Biochemist: The target is a DUF4183 domain-containing protein from Bacillota.

Target sequence: MPLSNTLATALLNQVFRNTNYTRPTTIYVALYTSNPTGADTGTEVTGGGYVRQAITFSAPTNDSYSEYNNKTGQLGTVTKPTSKNSAEIVFPIASADWGTVTHIGLRDAATGGTLLSYDQINNPRTILTGDRLRLPIDAVIQTMR

Starting minibinder sequence: SPYRIDRLTGILEDAGGITYYLDQLRPVDSDDPTDIRTYVLYYDKDGRFRRESADDFERRIRQ

The predicted pose of the binder on its target:
Amino acid sequence: MPLSNTLATALLNQVFRNTNYTRPTTIYVALYTSNPTGADTGTEVTGGGYVRQAITFSAPTNDSYSEYNNKTGQLGTVTKPTSKNSAEIVFPIASADWGTVTHIGLRDAATGGTLLSYDQINNPRTILTGDRLRLPIDAVIQTMR
Amino acid sequence: SPYRIDRLTGILEDAGGITYYLDQLRPVDSDDPTDIRTYVLYYDKDGRFRRESADDFERRIRQ
């Protein structure tokens, strides 16, 4: 999941400019019907009993990924530090249609707050009245590269 | 060997109690790194296993 502009800026300041970043106490998963972008410009789901869900992460591990290498022109293996949700995330049953979810974001508050990272989901998911969305363990994957 | 796309995968349970899974895979004999296929897997109300392309499923549900 790419970092938001706000989080990326905060980490650059924390690491390279000796300017403290106060980490959030709780991270939340938010659902979007349009791309939030790094500038937090997307449309979040509203209504129908929708609320963001708290997420916890495992300690980072060095996981391997298949990536196209522009230098060699071939598919290669890349190892990068990776953290994943350590518990299942269960959204409420939709009491009205939520629409078509295309993206998720990690936020630092249950409402409002700041976007930290975001990504497109594997395929758009239409959530109708009476549906429940669950994100199993390891479904939310955060990398930095 | 098969590849997995490092993207979010979710489980959807509808009002009728049917649970829908996404399966995303690259064909074993494909050399194209963009040849990625996403399917919705579920047991229907009659207990029969179904496998649809995710695009066809979403198109049908959005009707």
């Amino acid at each position: 999941m790419p970092l938001s502009n706000t989080l990326a800026t905060a980490l650059l300041n924390q690491v390279f400019r000796n300017t403290n970043y106060t980490r959030p106490t709780t991270i939340y998963v938010a659902l979007y019907t349009s791309n939030p972008t790094g500038a937090d410009t997307g449309t979040e789901v509203t209504g129908g009993g929708y609320v963001r869900q708290a997420i916890t992460f495992s300690a980072p591990t060095n996981d391997s990924y298949s990536e196209y290498n522009n230098k060699t022109g071939q598919l290669g293996t890349v190892t990068k530090p990776t953290s994943k949700n350590s518990a299942e995330i269960v959204f409420p049953i939709a009491s009205a249609d939520w629409g078509t979810v295309t993206h998720i974001g990690l936020r630092d508050a249950a409402t409002g707050g700041t976007l930290l990272s975001y990504d497109q989901i594997n395929n758009p998911r239409t959530i109708l009245t009476g549906d429940r969305l669950r994100l199993p363990i390891d479904a939310v994957i955060q990398t930095m590269r | 060997s098969p590849y997995r796309i490092d993207r979010l995968t979710g489980i959807l349970e509808d009002a009728g109690g049917i649970t829908y899974y996404l399966d995303q895979l690259r064909p074993v004999d494909s050399d194209d790194p963009t040849d990625i296929r996403t399917y919705v897997l579920y047991y229907d109300k009659d207990g029969r296993f179904r496998r649809e392309s995710a695009d066809d499923f979403e198109r049908r549900i959005r009707q």

All structures and binding changes here come from computer prediction, not from laboratory measurement.

What does Glu13Asp do in the binder's first strand?

Structural biologist: It is predicted to weaken binding severely. Glu13 makes a backbone hydrogen bond with target Arg132, whereas the aspartate variant cannot be placed reliably on the target. Aspartate generally suits strands less well, which may unsettle that pairing. The starting design remains the current lead.

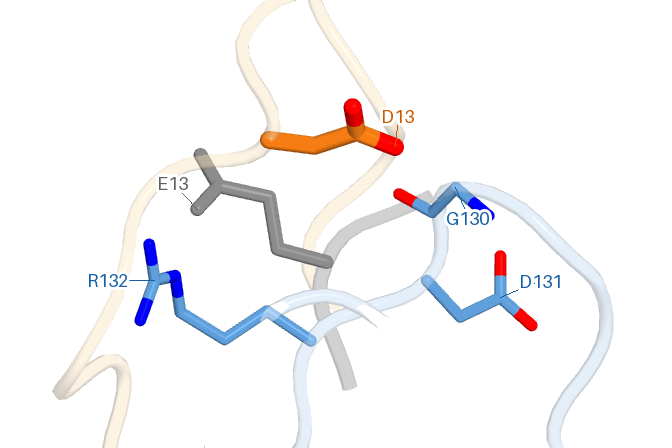
Glu13Asp laid onto the earlier design's pose, with the old side chain gray, the new one orange, and target Gly130, Asp131 and Arg132 blue. The close-ups each come from a single predicted structure, whose polar contacts are dashed; a bond that most other predictions lack is treated as absent in the text.

Biochemist: And Gly10Tyr, in the same strand?

Structural biologist: Predicted affinity rises, making this the current lead. Glycine offers only a backbone hydrogen bond to target Arg125. Tyrosine hydrogen-bonds to that arginine and rests against both it and target Leu133, probably filling vacant space. Binder Glu13 also gains a salt bridge to target Arg132.

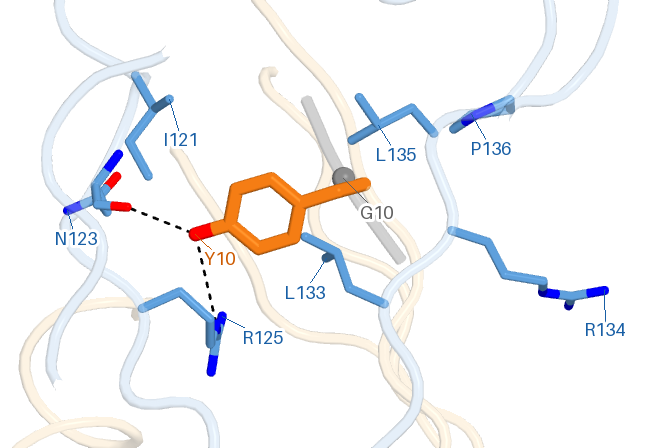
Gly10Tyr with target residues including Arg125 and Leu133.

Biochemist: What about Gln24Thr, in the second strand?

Structural biologist: The calculation disfavors it. Both side chains hydrogen-bond to target Asn122, but only glutamine also packs against it, so the extra length seems useful. A hydrogen bond from binder Asp55 to target Asn123 disappears too. Gln24 stays.

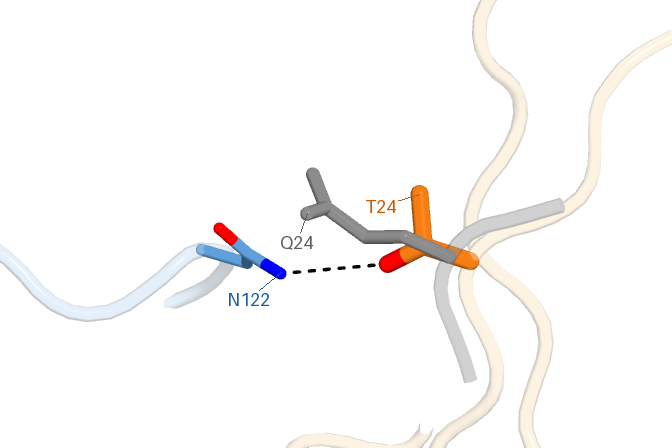
Gln24Thr beside target Asn122.

Biochemist: Back in the first strand, how does Ile11Trp fare?

Structural biologist: Predicted affinity falls sharply. Ile11 pairs its backbone with target Arg134 and lies against that residue and target Pro136. With tryptophan, no dependable bound arrangement emerges. A compact, beta-branched side chain may fit this strand better than a large ring.

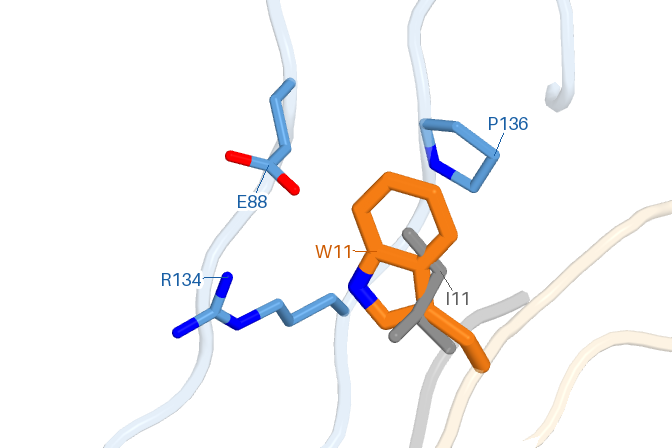
Ile11Trp near target Glu88, Arg134 and Pro136.

Biochemist: And Ile61Arg, in the helix?

Structural biologist: This substitution is predicted to strengthen binding and joins Tyr10 in the current lead. Arginine preserves isoleucine's contact with target Leu128, while adding a hydrogen bond to the backbone of target Thr126 and a salt bridge with target Asp131. Its long stem and charged tip appear to suit this partly greasy, partly acidic patch.

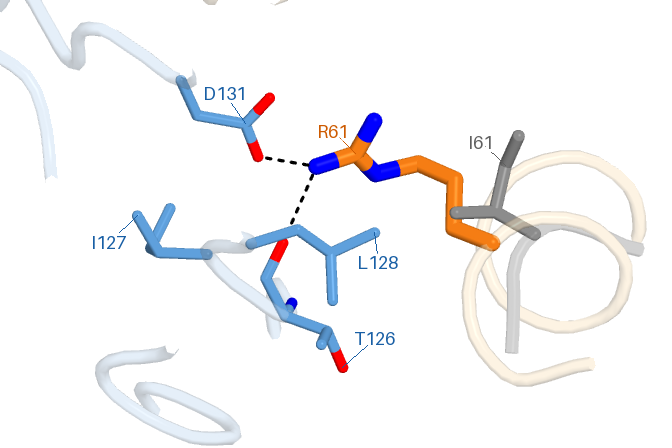
Ile61Arg with target Thr126, Leu128 and Asp131.

Biochemist: What about Ala54Val, also in the helix?

Structural biologist: Predicted binding hardly changes, so alanine stays. Either residue touches target Asn123. The larger valine finds no new partner, and binder Thr38 loses its packing against that asparagine.

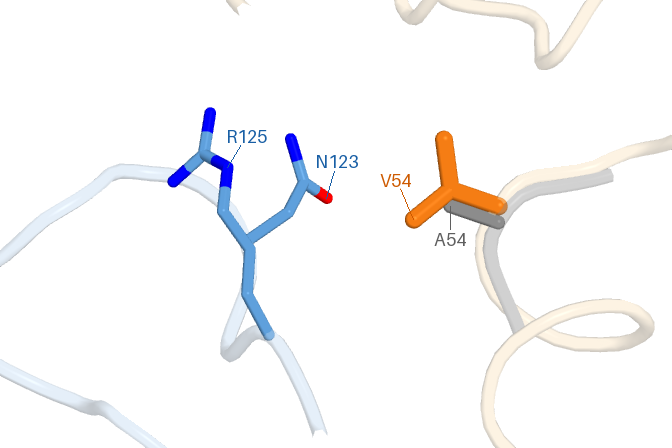
Ala54Val near target Asn123 and Arg125.

Biochemist: How does Asp23Val do in the second strand?

Structural biologist: It is favored by the calculation and enters the current lead. Neither residue touches the target consistently, so the contacts don't explain the gain. Valine's preference for strands might help the binder hold its shape.

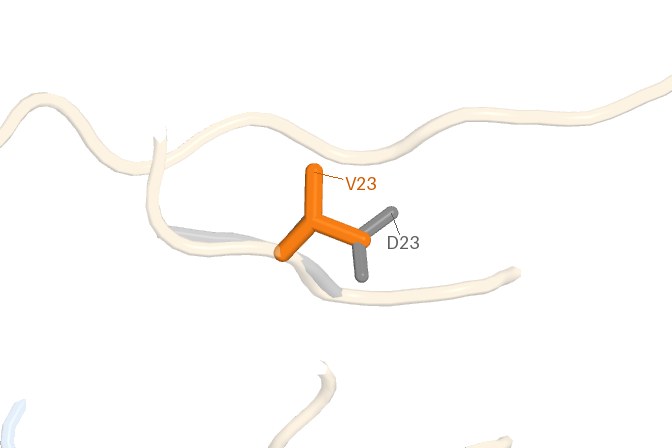
Asp23Val, with no target residue close enough to draw.

Biochemist: And Asp32Leu, in a binder loop?

Structural biologist: Predicted affinity holds about level, and Asp32 is retained. A hydrogen bond to target Tyr68 gives way to nonpolar contact with target Tyr68 and Leu75, apparently an even trade.

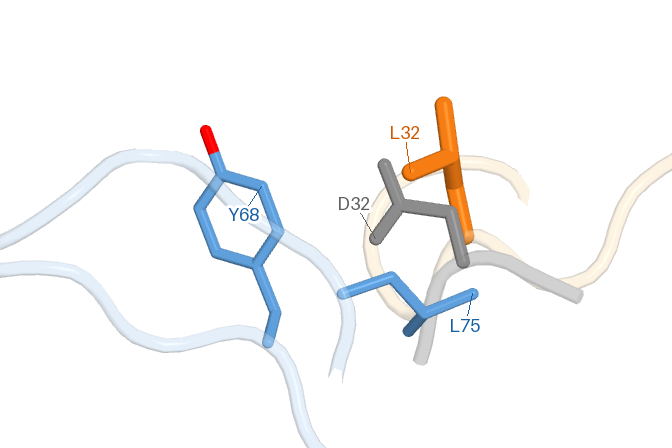
Asp32Leu beside target Tyr68 and Leu75.

Biochemist: What does Thr38Val do in the third strand?

Structural biologist: The calculation shows no real preference, leaving the current lead unchanged. Valine still sits against target Asn123 but lacks threonine's hydrogen bond to it. A new hydrogen bond between binder Gln24 and target Asn122 may compensate.

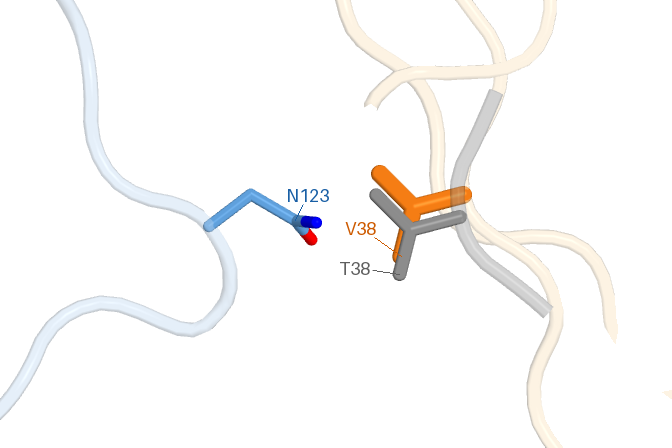
Thr38Val next to target Asn123.

Biochemist: And Leu22Glu, in the second strand?

Structural biologist: Binding is predicted to stay much the same, so leucine remains. Both residues lie against target Arg125, and glutamate adds a salt bridge to it. The cost of drawing those charges out of water may cancel the benefit.

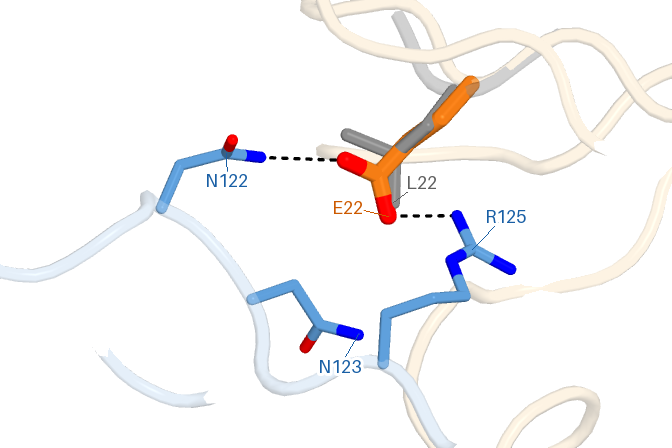
Leu22Glu with target Asn122, Asn123 and Arg125.

Biochemist: Returning to the helix, what about Arg61Val?

Structural biologist: It is predicted to diminish binding greatly. Valine only grazes target Leu128 and cannot reproduce arginine's bonds to target Thr126 and Asp131. Together with the isoleucine comparison, this suggests that both reach and a positive, hydrogen-bonding tip matter here.

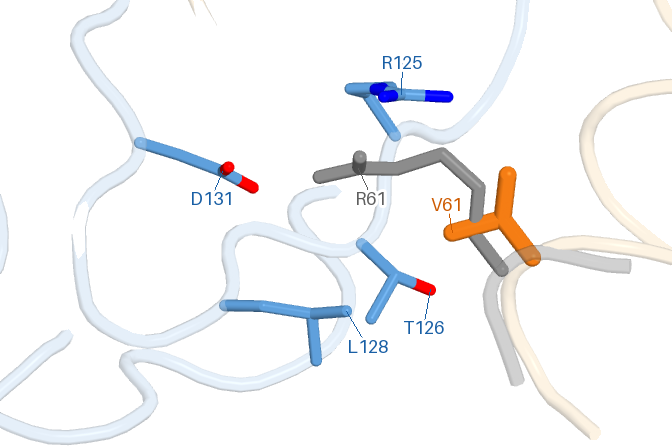
Arg61Val near target Thr126, Leu128 and Asp131.

Biochemist: How does Leu22Tyr compare with the current lead?

Structural biologist: Predicted affinity falls. Leucine's contact with target Arg125 is lost, and tyrosine finds no lasting replacement. Since glutamate is tolerated, the difficulty is probably the ring's bulk or shape rather than polarity.

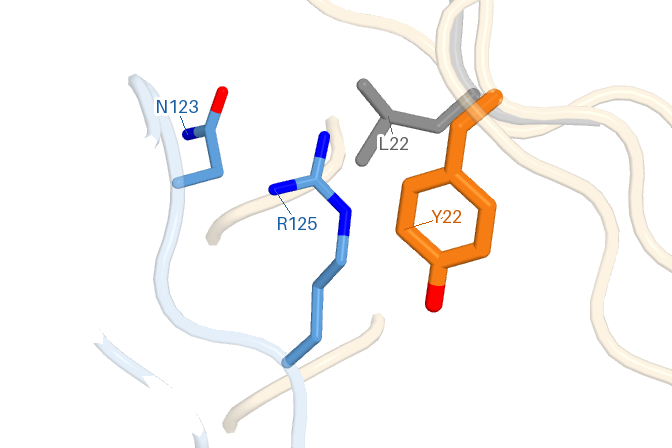
Leu22Tyr with target Asn123 and Arg125.

Biochemist: And Glu58Ile, in the helix?

Structural biologist: That variant is predicted to weaken binding. Glutamate lies along target Arg125 and Thr126, hydrogen-bonding to the threonine's backbone and side chain. Isoleucine instead touches target Asn123 and Pro124, which apparently cannot make up for those bonds.

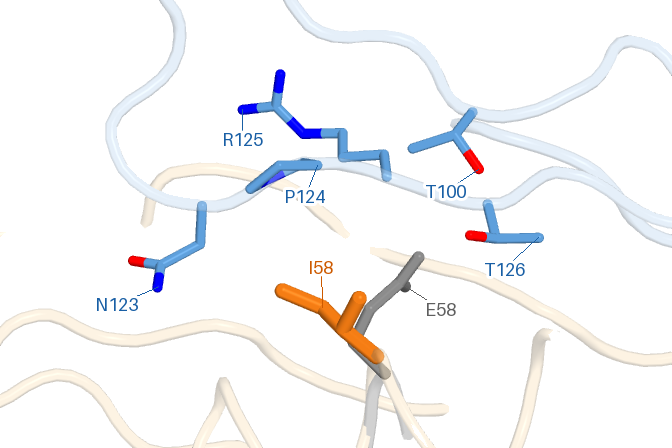
Glu58Ile among target Asn123, Pro124, Arg125 and Thr126.

Biochemist: What happens with Glu13Asp on the current lead?

Structural biologist: It is again strongly disfavored by the calculation. Glu13 by now forms salt bridges with target Arg132 and Arg134 alongside its backbone pairing, while the aspartate variant has no trustworthy placement. The same substitution also fares badly without those bridges, so shorter reach is unlikely to be the whole explanation.

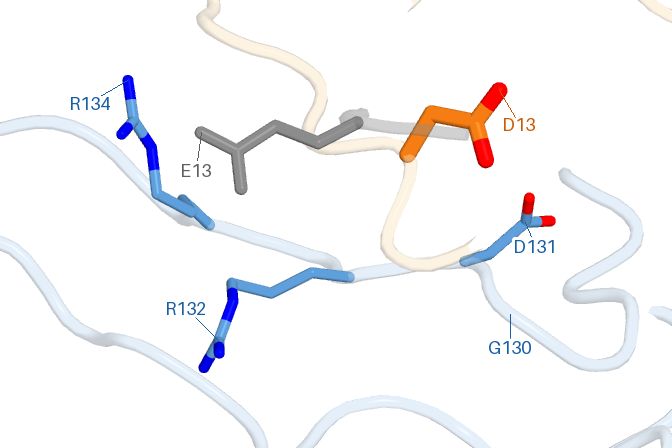
Glu13Asp laid onto the earlier design's pose, near target Arg132 and Arg134.

Biochemist: And Ile11Glu?

Structural biologist: Predicted affinity falls steeply. The backbone pairing with target Arg134 survives, and a salt bridge replaces isoleucine's packing there. However, the new carboxylate sits near target Glu88, where repulsion is likely. Binder Arg7 also loses its hydrogen bond to the backbone of target Ala139.

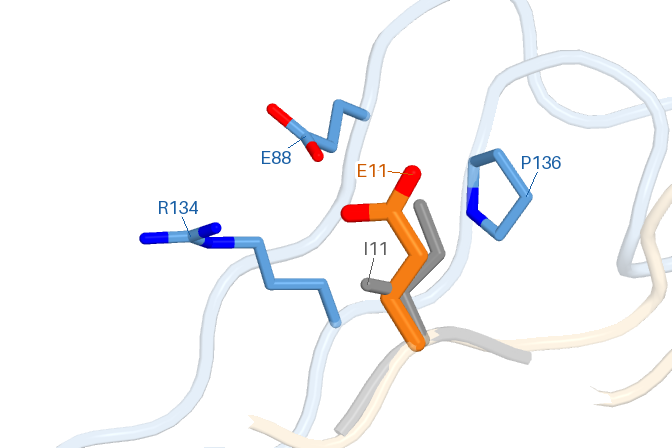
Ile11Glu with target Glu88, Arg134 and Pro136.

Biochemist: What about Thr34Ala in the loop together with Thr38Asp in the third strand?

Structural biologist: The pair is predicted to boost binding, and both pass into the current lead. Ala34 brushes target Tyr68, whereas threonine has no persistent contact. Asp38 stays against target Asn123 without Thr38's hydrogen bond. These small shifts don't account for the gain, and neither substitution can be credited alone.

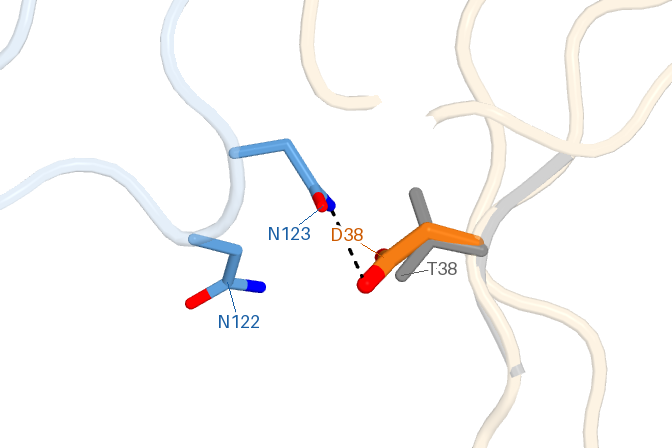
Thr38Asp beside target Asn122 and Asn123.

Biochemist: And Leu8Phe with Ile11Tyr, both in the first strand?

Structural biologist: The calculation heavily disfavors this variant. Leu8 rests on target Pro136, which phenylalanine only skims. Tyr11 keeps the backbone pairing and adds a hydrogen bond to target Glu88, but binder Glu13 loses its salt bridge to target Arg132 and its packing against target Arg132 and Arg134. The rings may disturb the strand's fit, though their effects cannot be separated.

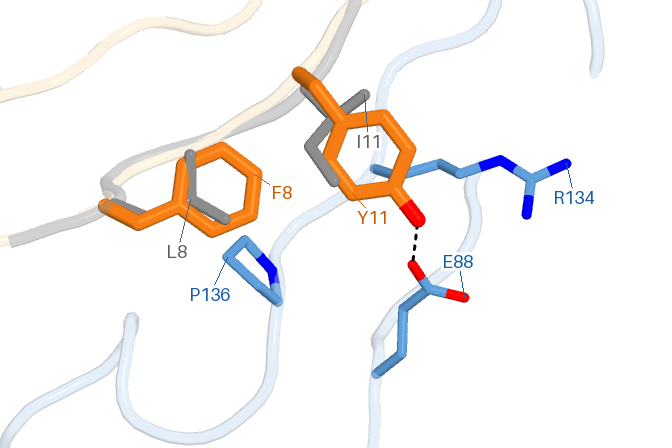
Leu8Phe and Ile11Tyr with target Glu88, Arg134 and Pro136.

Biochemist: How does Arg62Leu do, near the helix's end?

Structural biologist: Predicted affinity is essentially unchanged, and arginine stays. It makes only glancing contact with target Thr100, Pro124 and Thr126. Leucine settles against that last threonine without evident benefit, suggesting a peripheral position.

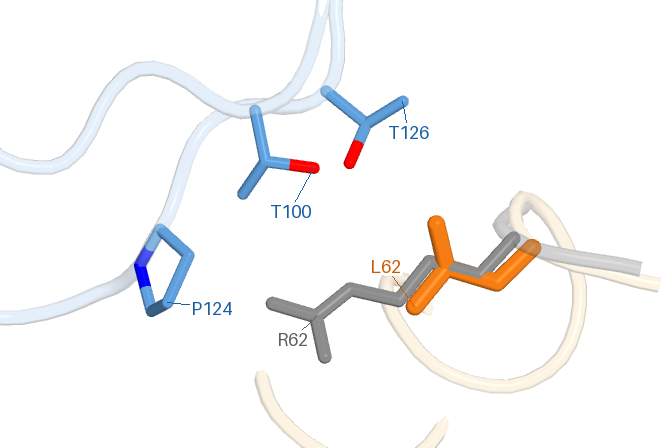
Arg62Leu near target Thr100, Pro124 and Thr126.

Biochemist: And Glu13Trp?

Structural biologist: It is predicted to weaken binding substantially. Tryptophan retains the backbone pairing and packing with target Arg132 but gives up the salt bridges to target Arg132 and Arg134. The disturbance seems to spread: binder Tyr10 loses its hydrogen bond to target Arg125, and binder Leu12 and Leu22 lose contact with target Leu133 and Arg125, respectively.

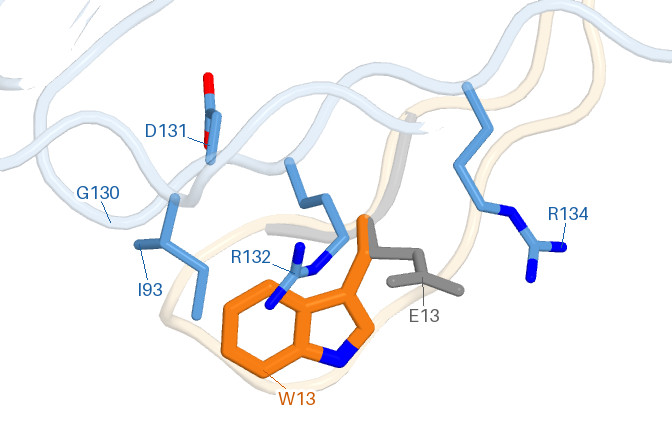
Glu13Trp with target residues including Arg132 and Arg134.

Biochemist: Which design ranks highest overall?

Structural biologist: The one combining Gly10Tyr, Asp23Val, Thr34Ala, Thr38Asp and Ile61Arg, which the calculation favors over the start by a wide margin.

Its sequence: SPYRIDRLTYILEDAGGITYYLVQLRPVDSDDPADIRDYVLYYDKDGRFRRESADDFERRRRQ

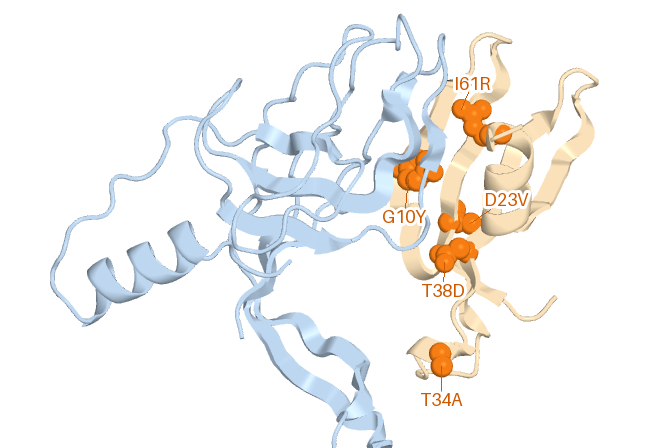
The whole final complex, with the target pale blue, the binder pale orange and side chains that differ from the start as orange spheres.

Biochemist: So what does this target want from a binder?

Structural biologist: The predictions favor a first strand that pairs with the target's strand from Arg132 to Arg134. On the binder, they prefer tyrosine at 10 against target Arg125 and Leu133, compact, nonpolar isoleucine at 11, and glutamate at 13 to reach target Arg132 and Arg134. In the helix, they favor Glu58 for hydrogen bonds to target Thr126, and Arg61 to span target Thr126, Leu128 and Asp131.

Elsewhere in the binder, Val23, Gln24 and the Ala34 and Asp38 pair are preferred, while positions 32, 54 and 62 tolerate the nonpolar replacements examined. The calculations argue against aspartate or tryptophan at 13, large rings or a negative charge at 11, tyrosine at 22, and short, branched nonpolar residues at 58 and 61. An added salt bridge alone does not ensure higher predicted affinity, as glutamate at 11 and 22 shows.